# Editing a minibinder against a pectate lyase from *Verticillium longisporum*

The target was a pectate lyase, an enzyme that cleaves plant cell wall pectin, from the fungus *Verticillium longisporum*. The site was formed mainly by its loops and N-terminal segment, and the binder was a helical protein of 85 residues. Every structure and binding outcome described here came from prediction, with no experimental measurement.

Target sequence: MYSAKLLSLLAAVPATMACLGYEGGIPKATDTKSLDAPQYIKAGEVFDAEWVRYDRGQPCDGQSEGGEKDTVFVLEDGATLKNVIIGADQKEGVYCKGSCNLEFVWFENVCEDAISIKGDGLATIVGGGAYGAADKIIQHNGCGTVHVTNFYAEDYGKVYRSCGNCKGNCARTVHMEGVTAVNGGELMGINPNLGDKATYSNNCFPKTECQAYEGCDKANGDCEPSKAGKC

Starting binder sequence: QKFDIDAFLNSDFMEDMSKEEKAVFQQIAQMVQKRFPGISNSELRRIMKRLYRLWLQFDSPEEFLKFAEENEDNGFFDKLLELVR

Predicted complex (target, then binder):
């Protein structure tokens, strides 16, 4: 007898009627622009993409980790990106180098990470959604706070992960509210032993809302996080 | 060219995996290569990333390995290959 996990991989995703509220659905792109290099959004600047689809013109190859040079958008401190569709032909989606605001940002498919939070301030993610993340939609490497509100996730590993083994690792805070998630593992993964805090309300998810890990600091040598129950 | 399983297992993608869990993924990679001898490294890496996502819905590496073994011959891996092509 096949488990529900096999059915989620091989069969149609269970009906979204089990999750009341936001269903997802990417707005129709007004145009498509394939960038030759990341587009930088300068400190404090607001970039409204007016529902243009942006990508890098190269399919996800899955062969190596990406970096800043492989992203579609790089947001400097306090920058805002909004009303955009990030197409599948990229390796990294969005990098936040400081505080940042993402408003109605949609990822048609996630190659490596959709959103990488490198800064120590506040990152806010309101609306939008992401599809097809093998691992993480939001990778939080900086030492600050992430707020996620009214976000849609489908076919994901983790919606948010506080880095479990960063060098010079630190305490991070996450809040998730109004997230609708279908066919995935965990909404948020955190390291309470390193001081991480998570708050959440009104989320719909298929398996795990908050997964606790025993995190570690690679500045002290090689290490791996380990699961430590639910949070 | 051979798939570099050690590079895959040590990537940041696999950072939350224990040694025991990584050993299961090594075994499953070998199962996929045996079933599809002509598989490219890119295809195998994509399959392994999709299996990682599925793994996050299991509670133990032993259950996941047993799942992979029980589904080796029923079209499961063929569907995975179709999805990454």
């Amino acid at each position: 007898m096949y488990s529900a996990k096999l059915l989620s991989l091989l069969a149609a995703v269970p009906a979204t009627m089990a999750c009341l509220g936001y269903e997802g659905g990417i707005p129709k792109a007004t145009d498509t622009k394939s960038l030759d290099a990341p587009q930088y959004i300068k400190a404090g600047e607001v970039f409204d993409a007016e529902w243009v689809r942006y990508d890098r013109g190269q399919p996800c190859d899955g062969q190596s980790e990406g970096g800043e040079k492989d992203t579609v958008f790089v947001l400097e401190d306090g920058a805002t990106l909004k009303n955009v569709i990030i197409g599948a032909d990229q390796k990294e989606g969005v990098y936040c180098k400081g505080s940042c605001n993402l408003e109605f940002v949609w990822f048609e498919n996630v190659c490596e990470d959709a959103i990488s939070i490198k800064g120590d301030g506040l990152a806010t993610i309101v609306g939008g959604g992401a599809y097809g993340a093998a691992d993480k939609i939001i990778q939080h490497n900086g030492c600050g706070t992430v707020h996620v509100t009214n976000f849609y996730a489908e076919d994901y590993g983790k919606v948010y992960r506080s880095c479990g083994n960063c060098k010079g690792n630190c305490a991070r805070t996450v809040h998730m509210e109004g997230v609708t998630a279908v066919n995935g593992g965990e909404l948020m993964g955190i390291n309470p032993n390193l001081g991480d805090k998570a708050t959440y309300s009104n989320n719909c998810f298929p398996k795990t809302e908050c997964q606790a890990y025993e995190g570690c600091d690679k500045a002290n040598g090689d290490c791996e996080p380990s699961k430590a129950g639910k949070c | 060219q051979k798939f570099d399983i050690d590079a895959f297992l040590n990537s940041d993608f696999m950072e939350d995996m224990s040694k025991e869990e990584k050993a299961v993924f090594q075994q499953i990679a070998q199962m996929v290569q045996k079933r599809f001898p002509g598989i490219s490294n890119s295809e195998l890496r994509r399959i392994m990333k999709r299996l990682y996502r599925l793994w996050l819905q299991f509670d133990s590496p032993e259950e996941f390995l047993k799942f992979a073994e029980e589904n080796e011959d029923n079209g499961f891996f063929d569907k995975l290959l179709e999805l990454v092509r």

In the starting model, the binder's third helix lay across target loops containing Asp135, Asp155 and Gly184. An early binder loop reached the target's Lys136, Lys158 and Arg161, while the later helices met its N-terminal segment. Each trial applied one edit to the running best, initially this starting design.

## Trial 1: N74K

The edit N74K left predicted binding about the same and was not kept. The binder's loop residue Asn74 had hydrogen-bonded to the target's Tyr2. Lysine packed against that tyrosine and formed a backbone hydrogen bond with it, apparently an even exchange.

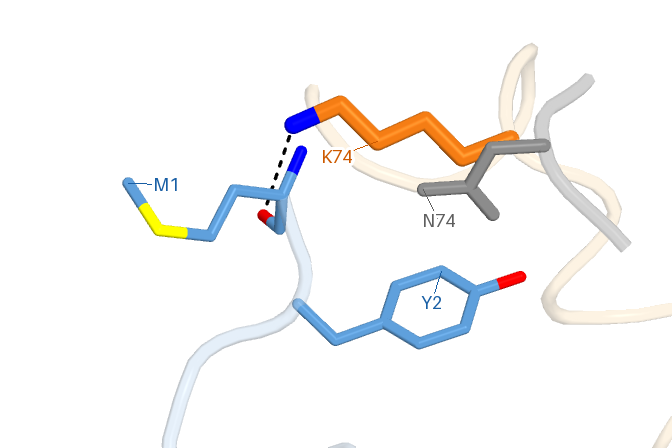
N74K is shown with target Met1 and Tyr2, with the old side chain in gray, the new one in orange and target residues in blue. Dashes in these pictures mark polar contacts in a single prediction; the description keeps to bonds found in a majority of the models.

## Trial 2: D16E

D16E gave a predicted loss. In the binder's early loop, Asp16 had formed salt bridges with the target's Lys158 and Arg161 and packed against its Tyr213. The variant could not be placed reliably. Glutamate retains the charge but is one methylene longer, so the pairing may have depended on the reach of the side chain.

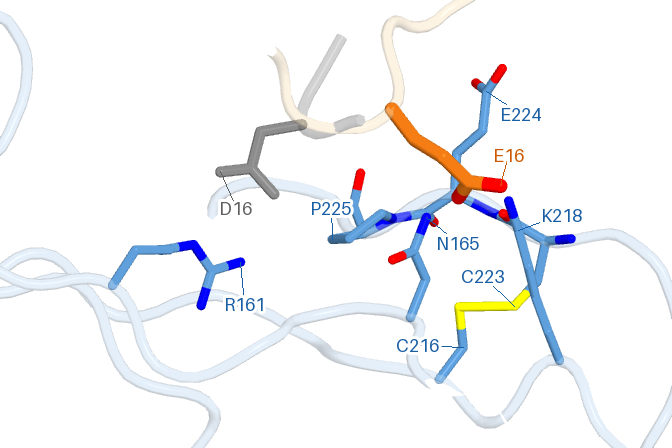
The D16E variant is overlaid on the earlier design's pose, with target residues including Arg161, Asn165 and Glu224.

## Trial 3: F13K

With F13K, predicted binding was essentially unchanged, and the edit was set aside. The binder's Phe13, in the same loop, had rested on the target's Ala134 and Asp135. Lysine instead formed salt bridges with target Glu92 and Asp113 and a backbone hydrogen bond with Lys136. Binder residues 12, 15 and 49 also picked up polar contacts. Because charged groups give up favorable hydration when they pair, these additions may only have offset the lost aromatic packing.

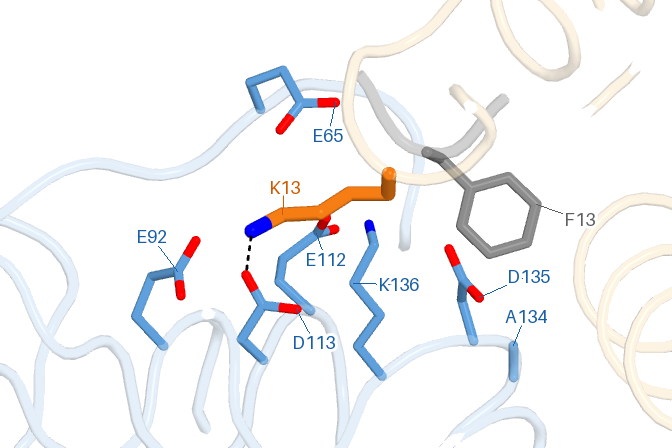
F13K is shown with target residues including Glu92, Asp113, Ala134, Asp135 and Lys136.

## Trial 4: D16T

A predicted loss followed from D16T. Threonine is short and neutral, and cannot replace the salt bridges from binder Asp16 to target Lys158 and Arg161, although the modelled pose was too uncertain to show what it did instead. Together with D16E, this suggested that both charge and geometry mattered here.

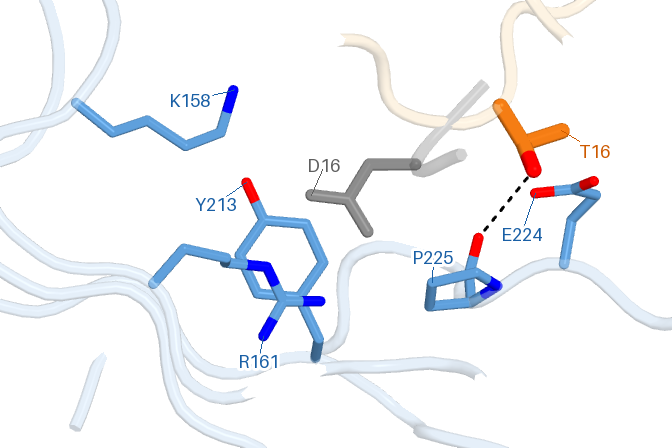
D16T is shown with target residues including Lys158, Arg161 and Tyr213.

## Trial 5: R53E

R53E resulted in a predicted loss. On the binder's third helix, Arg53 had packed against the target's Ala134, Asp155 and Tyr156, forming a salt bridge with Asp155 and a hydrogen bond to its backbone. No dependable pose emerged for the variant, but placing a carboxylate near the target's aspartate would plausibly have caused repulsion.

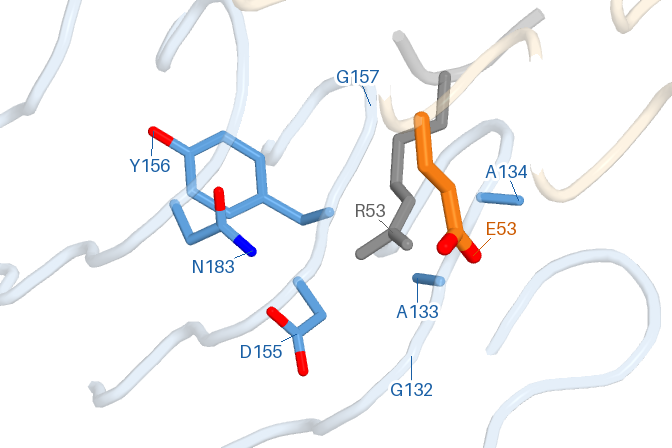
R53E is shown with target residues including Ala134, Asp155 and Tyr156.

## Trial 6: F76I

F76I produced no clear change in predicted binding and was not retained. Phe76, on the binder's fifth helix, had packed against the target's Leu6 and Leu9. The smaller but still hydrophobic isoleucine might have served similarly, though the variant's placement was too doubtful to confirm this.

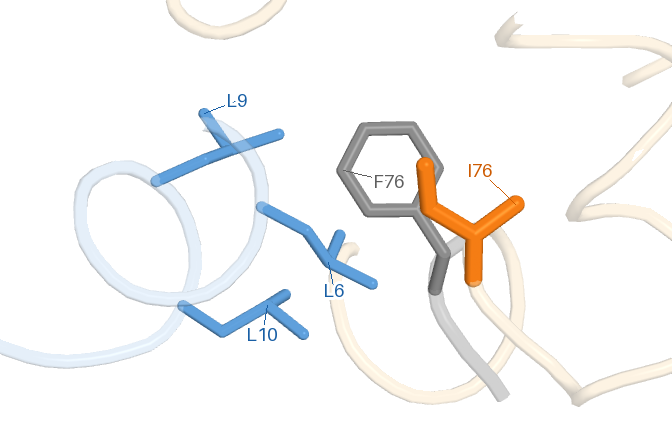
F76I is shown with target Leu6, Leu9 and Leu10.

## Trial 7: R46K

Predicted binding stayed level with R46K, leaving the running best unaltered. Arg46, on the binder's third helix, had only grazed the target's Asp61. Lysine conserved the charge at a marginal contact, which was consistent with the outcome, but its own contacts could not be established.

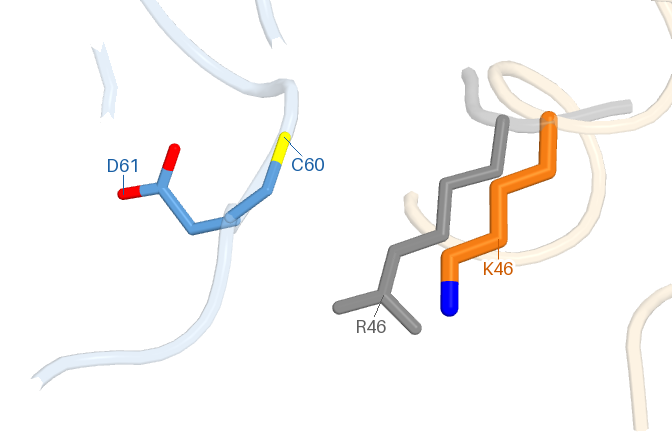
R46K is shown with target Cys60 and Asp61.

## Trial 8: R46P

R46P also made little predicted difference and was not adopted. Proline removes the charge and usually strains a helix, so the result suggested that the glancing contact between binder Arg46 and target Asp61 contributed little. The pose was again uncertain, leaving open how the helix accommodated proline.

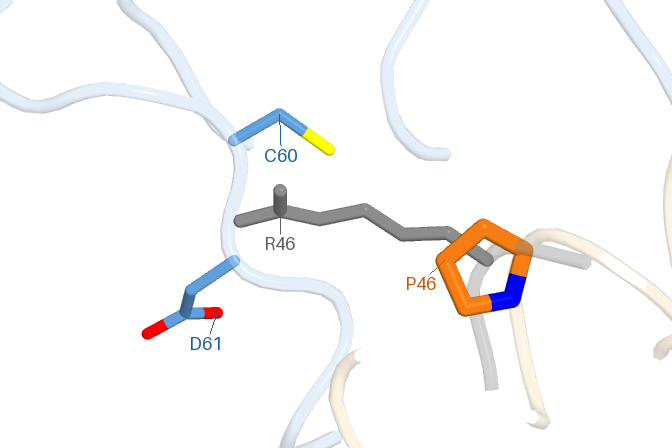
R46P is shown with target Cys60 and Asp61.

## Trial 9: R53I

R53I brought a predicted gain and became the running best. Isoleucine kept the binder's packing against target Ala134 and Asp155, while giving up arginine's salt bridge, hydrogen bond and contact with Tyr156. Elsewhere, binder Lys49 gained a hydrogen bond to the backbone of target Cys111, and binder Tyr52 lost its bond to target Lys158.

The salt bridge was therefore dispensable in the model. Taken with R53E, the result suggested that this spot suited compact nonpolar packing, which avoids the cost of stripping water from a charge.

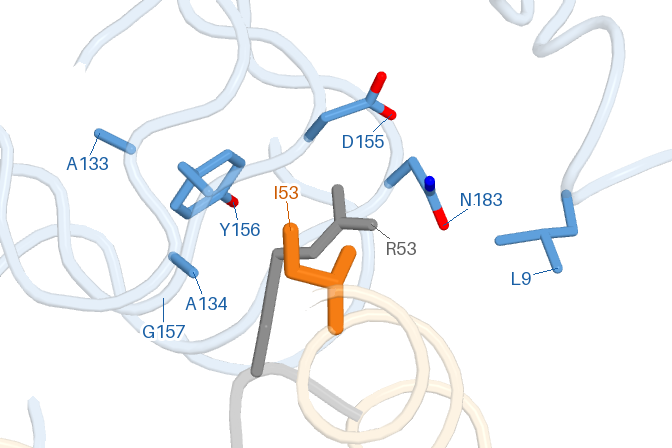
R53I is shown with target residues including Ala134, Asp155, Tyr156 and Asn183.

## Trial 10: L56D

L56D caused a large predicted loss. In the running best, Leu56 on the binder's third helix had packed against the target's Gly157, Gly184 and Gly185 and made a backbone hydrogen bond with its Lys207. The variant's position was unresolved. Glycines expose the backbone, and a short, charged aspartate may have been poorly solvated against it or repelled by the nearby target Glu186.

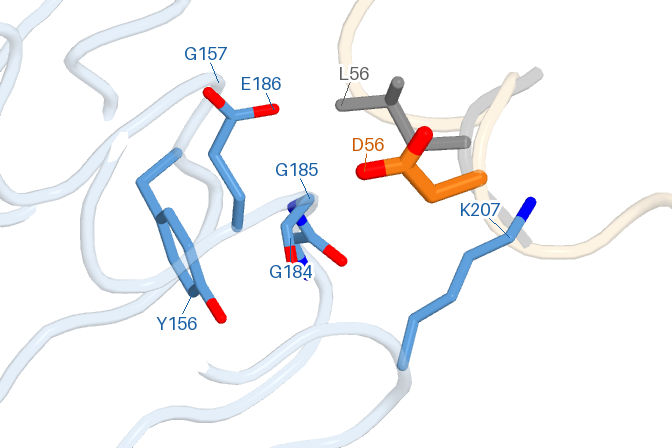
The L56D variant is overlaid on the earlier design's pose, with target residues including Gly157, Gly184, Gly185, Glu186 and Lys207.

## Trial 11: L56Q

With L56Q came a large predicted gain, and the edit was carried forward alongside R53I. Glutamine still packed against target Gly184 and Gly185, though leucine's contacts with Gly157 and Lys207 disappeared. The binder's Tyr52 recovered its hydrogen bond to target Lys158.

These changes did not fully explain the size of the gain. A neutral amide may have suited the exposed backbone better than either leucine or aspartate, offering polarity without a charge.

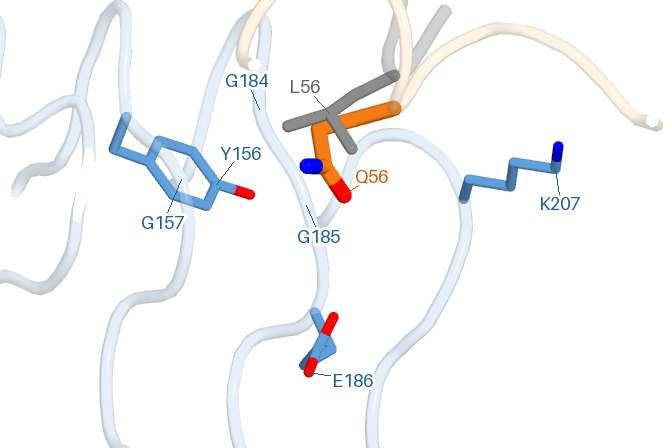
L56Q is shown with target residues including Gly157, Gly184, Gly185 and Lys207.

## Trial 12: S11K

S11K led to a predicted loss. The binder's loop residue Ser11 had made no persistent contact, whereas lysine formed a salt bridge with target Glu112. Binder Phe13 gained a backbone hydrogen bond with target Asp135 but lost its packing on Ala134. Binder Tyr52 now packed on that alanine, and binder Gln56 on target Gly157. The rearrangement may have cost more than the salt bridge returned, although the contacts alone did not settle this.

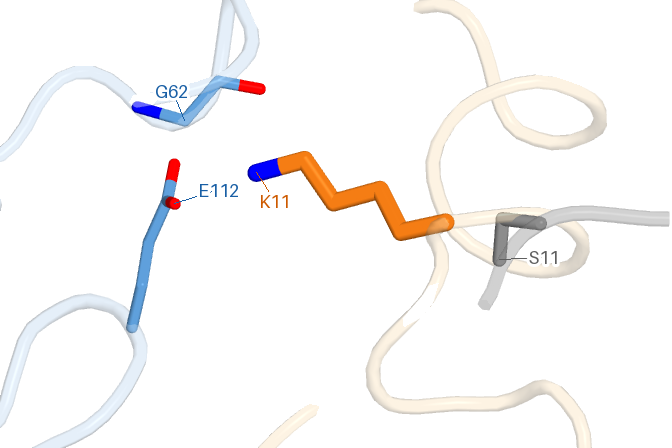
S11K is shown with target Gly62 and Glu112.

## Trial 13: K79F

For K79F, the outcome was a predicted loss. Lys79, on the binder's fifth helix, had packed against target Leu10. Phenylalanine kept that contact and added one with target Tyr2, so the contacts offered no explanation. One possibility was that a partly exposed helix position favored a flexible, charged side chain over an aromatic ring.

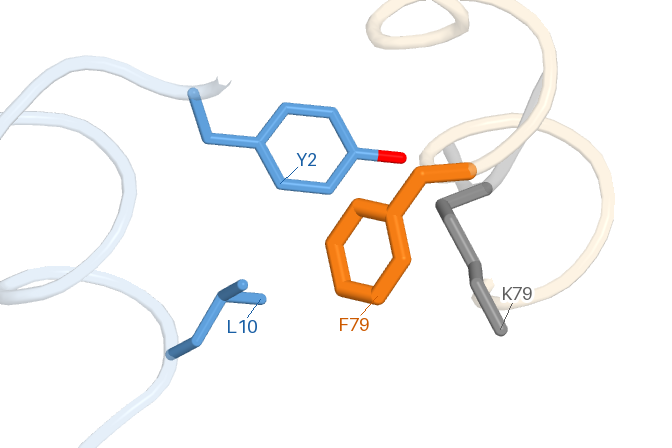
K79F is shown with target Tyr2 and Leu10.

## Trial 14: R46Y

The edit R46Y registered a predicted loss. Binder Arg46 had brushed the target's Cys60 and Asp61, and tyrosine made no lasting contact. Since proline had been tolerated in the starting design, losing the charge was an unconvincing explanation. The ring's bulk, or the edits adopted since then, may have mattered instead.

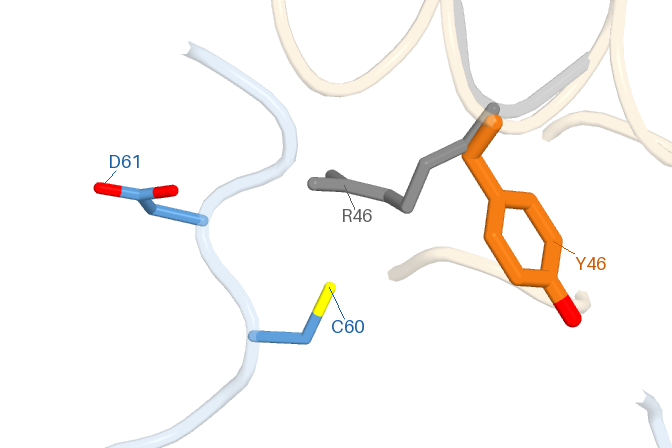
R46Y is shown with target Cys60 and Asp61.

## Trial 15: N74K

Applied to the design carrying R53I and L56Q, N74K yielded a predicted gain and was kept. Here binder Asn74 had no stable contact to give up, and lysine only lightly touched target Met1 and Tyr2. Binder Gln56 gained a hydrogen bond to the backbone of target Gly157 while losing its packing on Gly184, and binder Phe67 came to rest on target Ser3. The benefit may thus have come from a shift in how the binder sat. Its absence in the first trial suggested that this edit's value depended on the rest of the sequence.

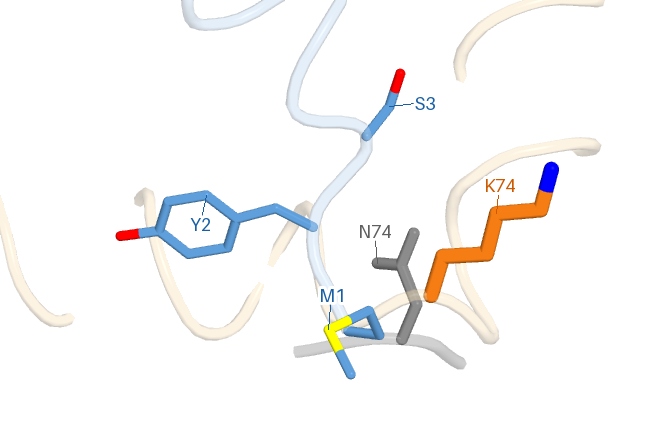
N74K is shown with target Met1, Tyr2 and Ser3.

## The design carrying R53I, L56Q and N74K

The best design overall combined these three edits. It showed a large predicted gain over the start, and its interface was modelled with confidence.

Final binder sequence: QKFDIDAFLNSDFMEDMSKEEKAVFQQIAQMVQKRFPGISNSELRRIMKRLYILWQQFDSPEEFLKFAEENEDKGFFDKLLELVR

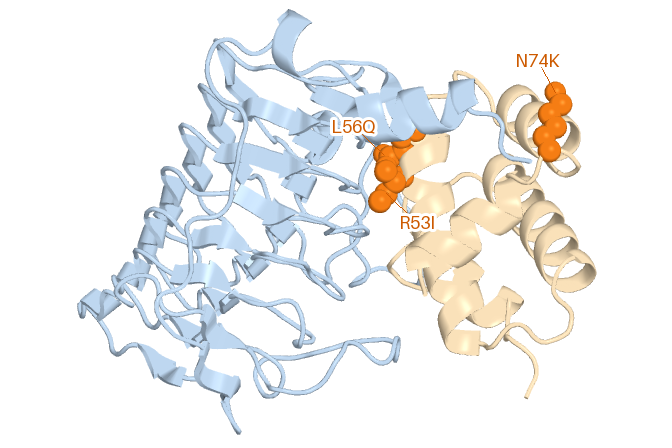
The whole final complex is shown with the target in pale blue, the binder in pale orange and the side chains that differ from the start as orange spheres.

## What the predictions favored at this site

The predictions favored an interface carried by the binder's third helix and early loop. On the helix, position 53 was best served by nonpolar isoleucine, which in the final model packed against target Ala134, Asp155, Tyr156 and Asn183. Position 56 favored glutamine, whose neutral amide could hydrogen-bond to the backbone of target Gly157. Binder Tyr52, Gln57 and Asp59 added polar contacts with target Lys158, Gly184 and Lys207, respectively, though these positions were never varied.

In the early loop, the predictions favored keeping aspartate at position 16, paired with target Lys158 and Arg161. Near the target's N-terminus, lysine was preferred to phenylalanine at binder position 79, and lysine at 74 helped only once the third helix had been edited.

The changes to avoid were acidic side chains at binder positions 53 and 56, glutamate or threonine at 16, lysine at 11, and the aromatic rings tried at 46 and 79. Extra salt bridges did not in themselves improve predicted binding, and the gains on the third helix came from uncharged side chains that appeared to suit the loop surface they faced.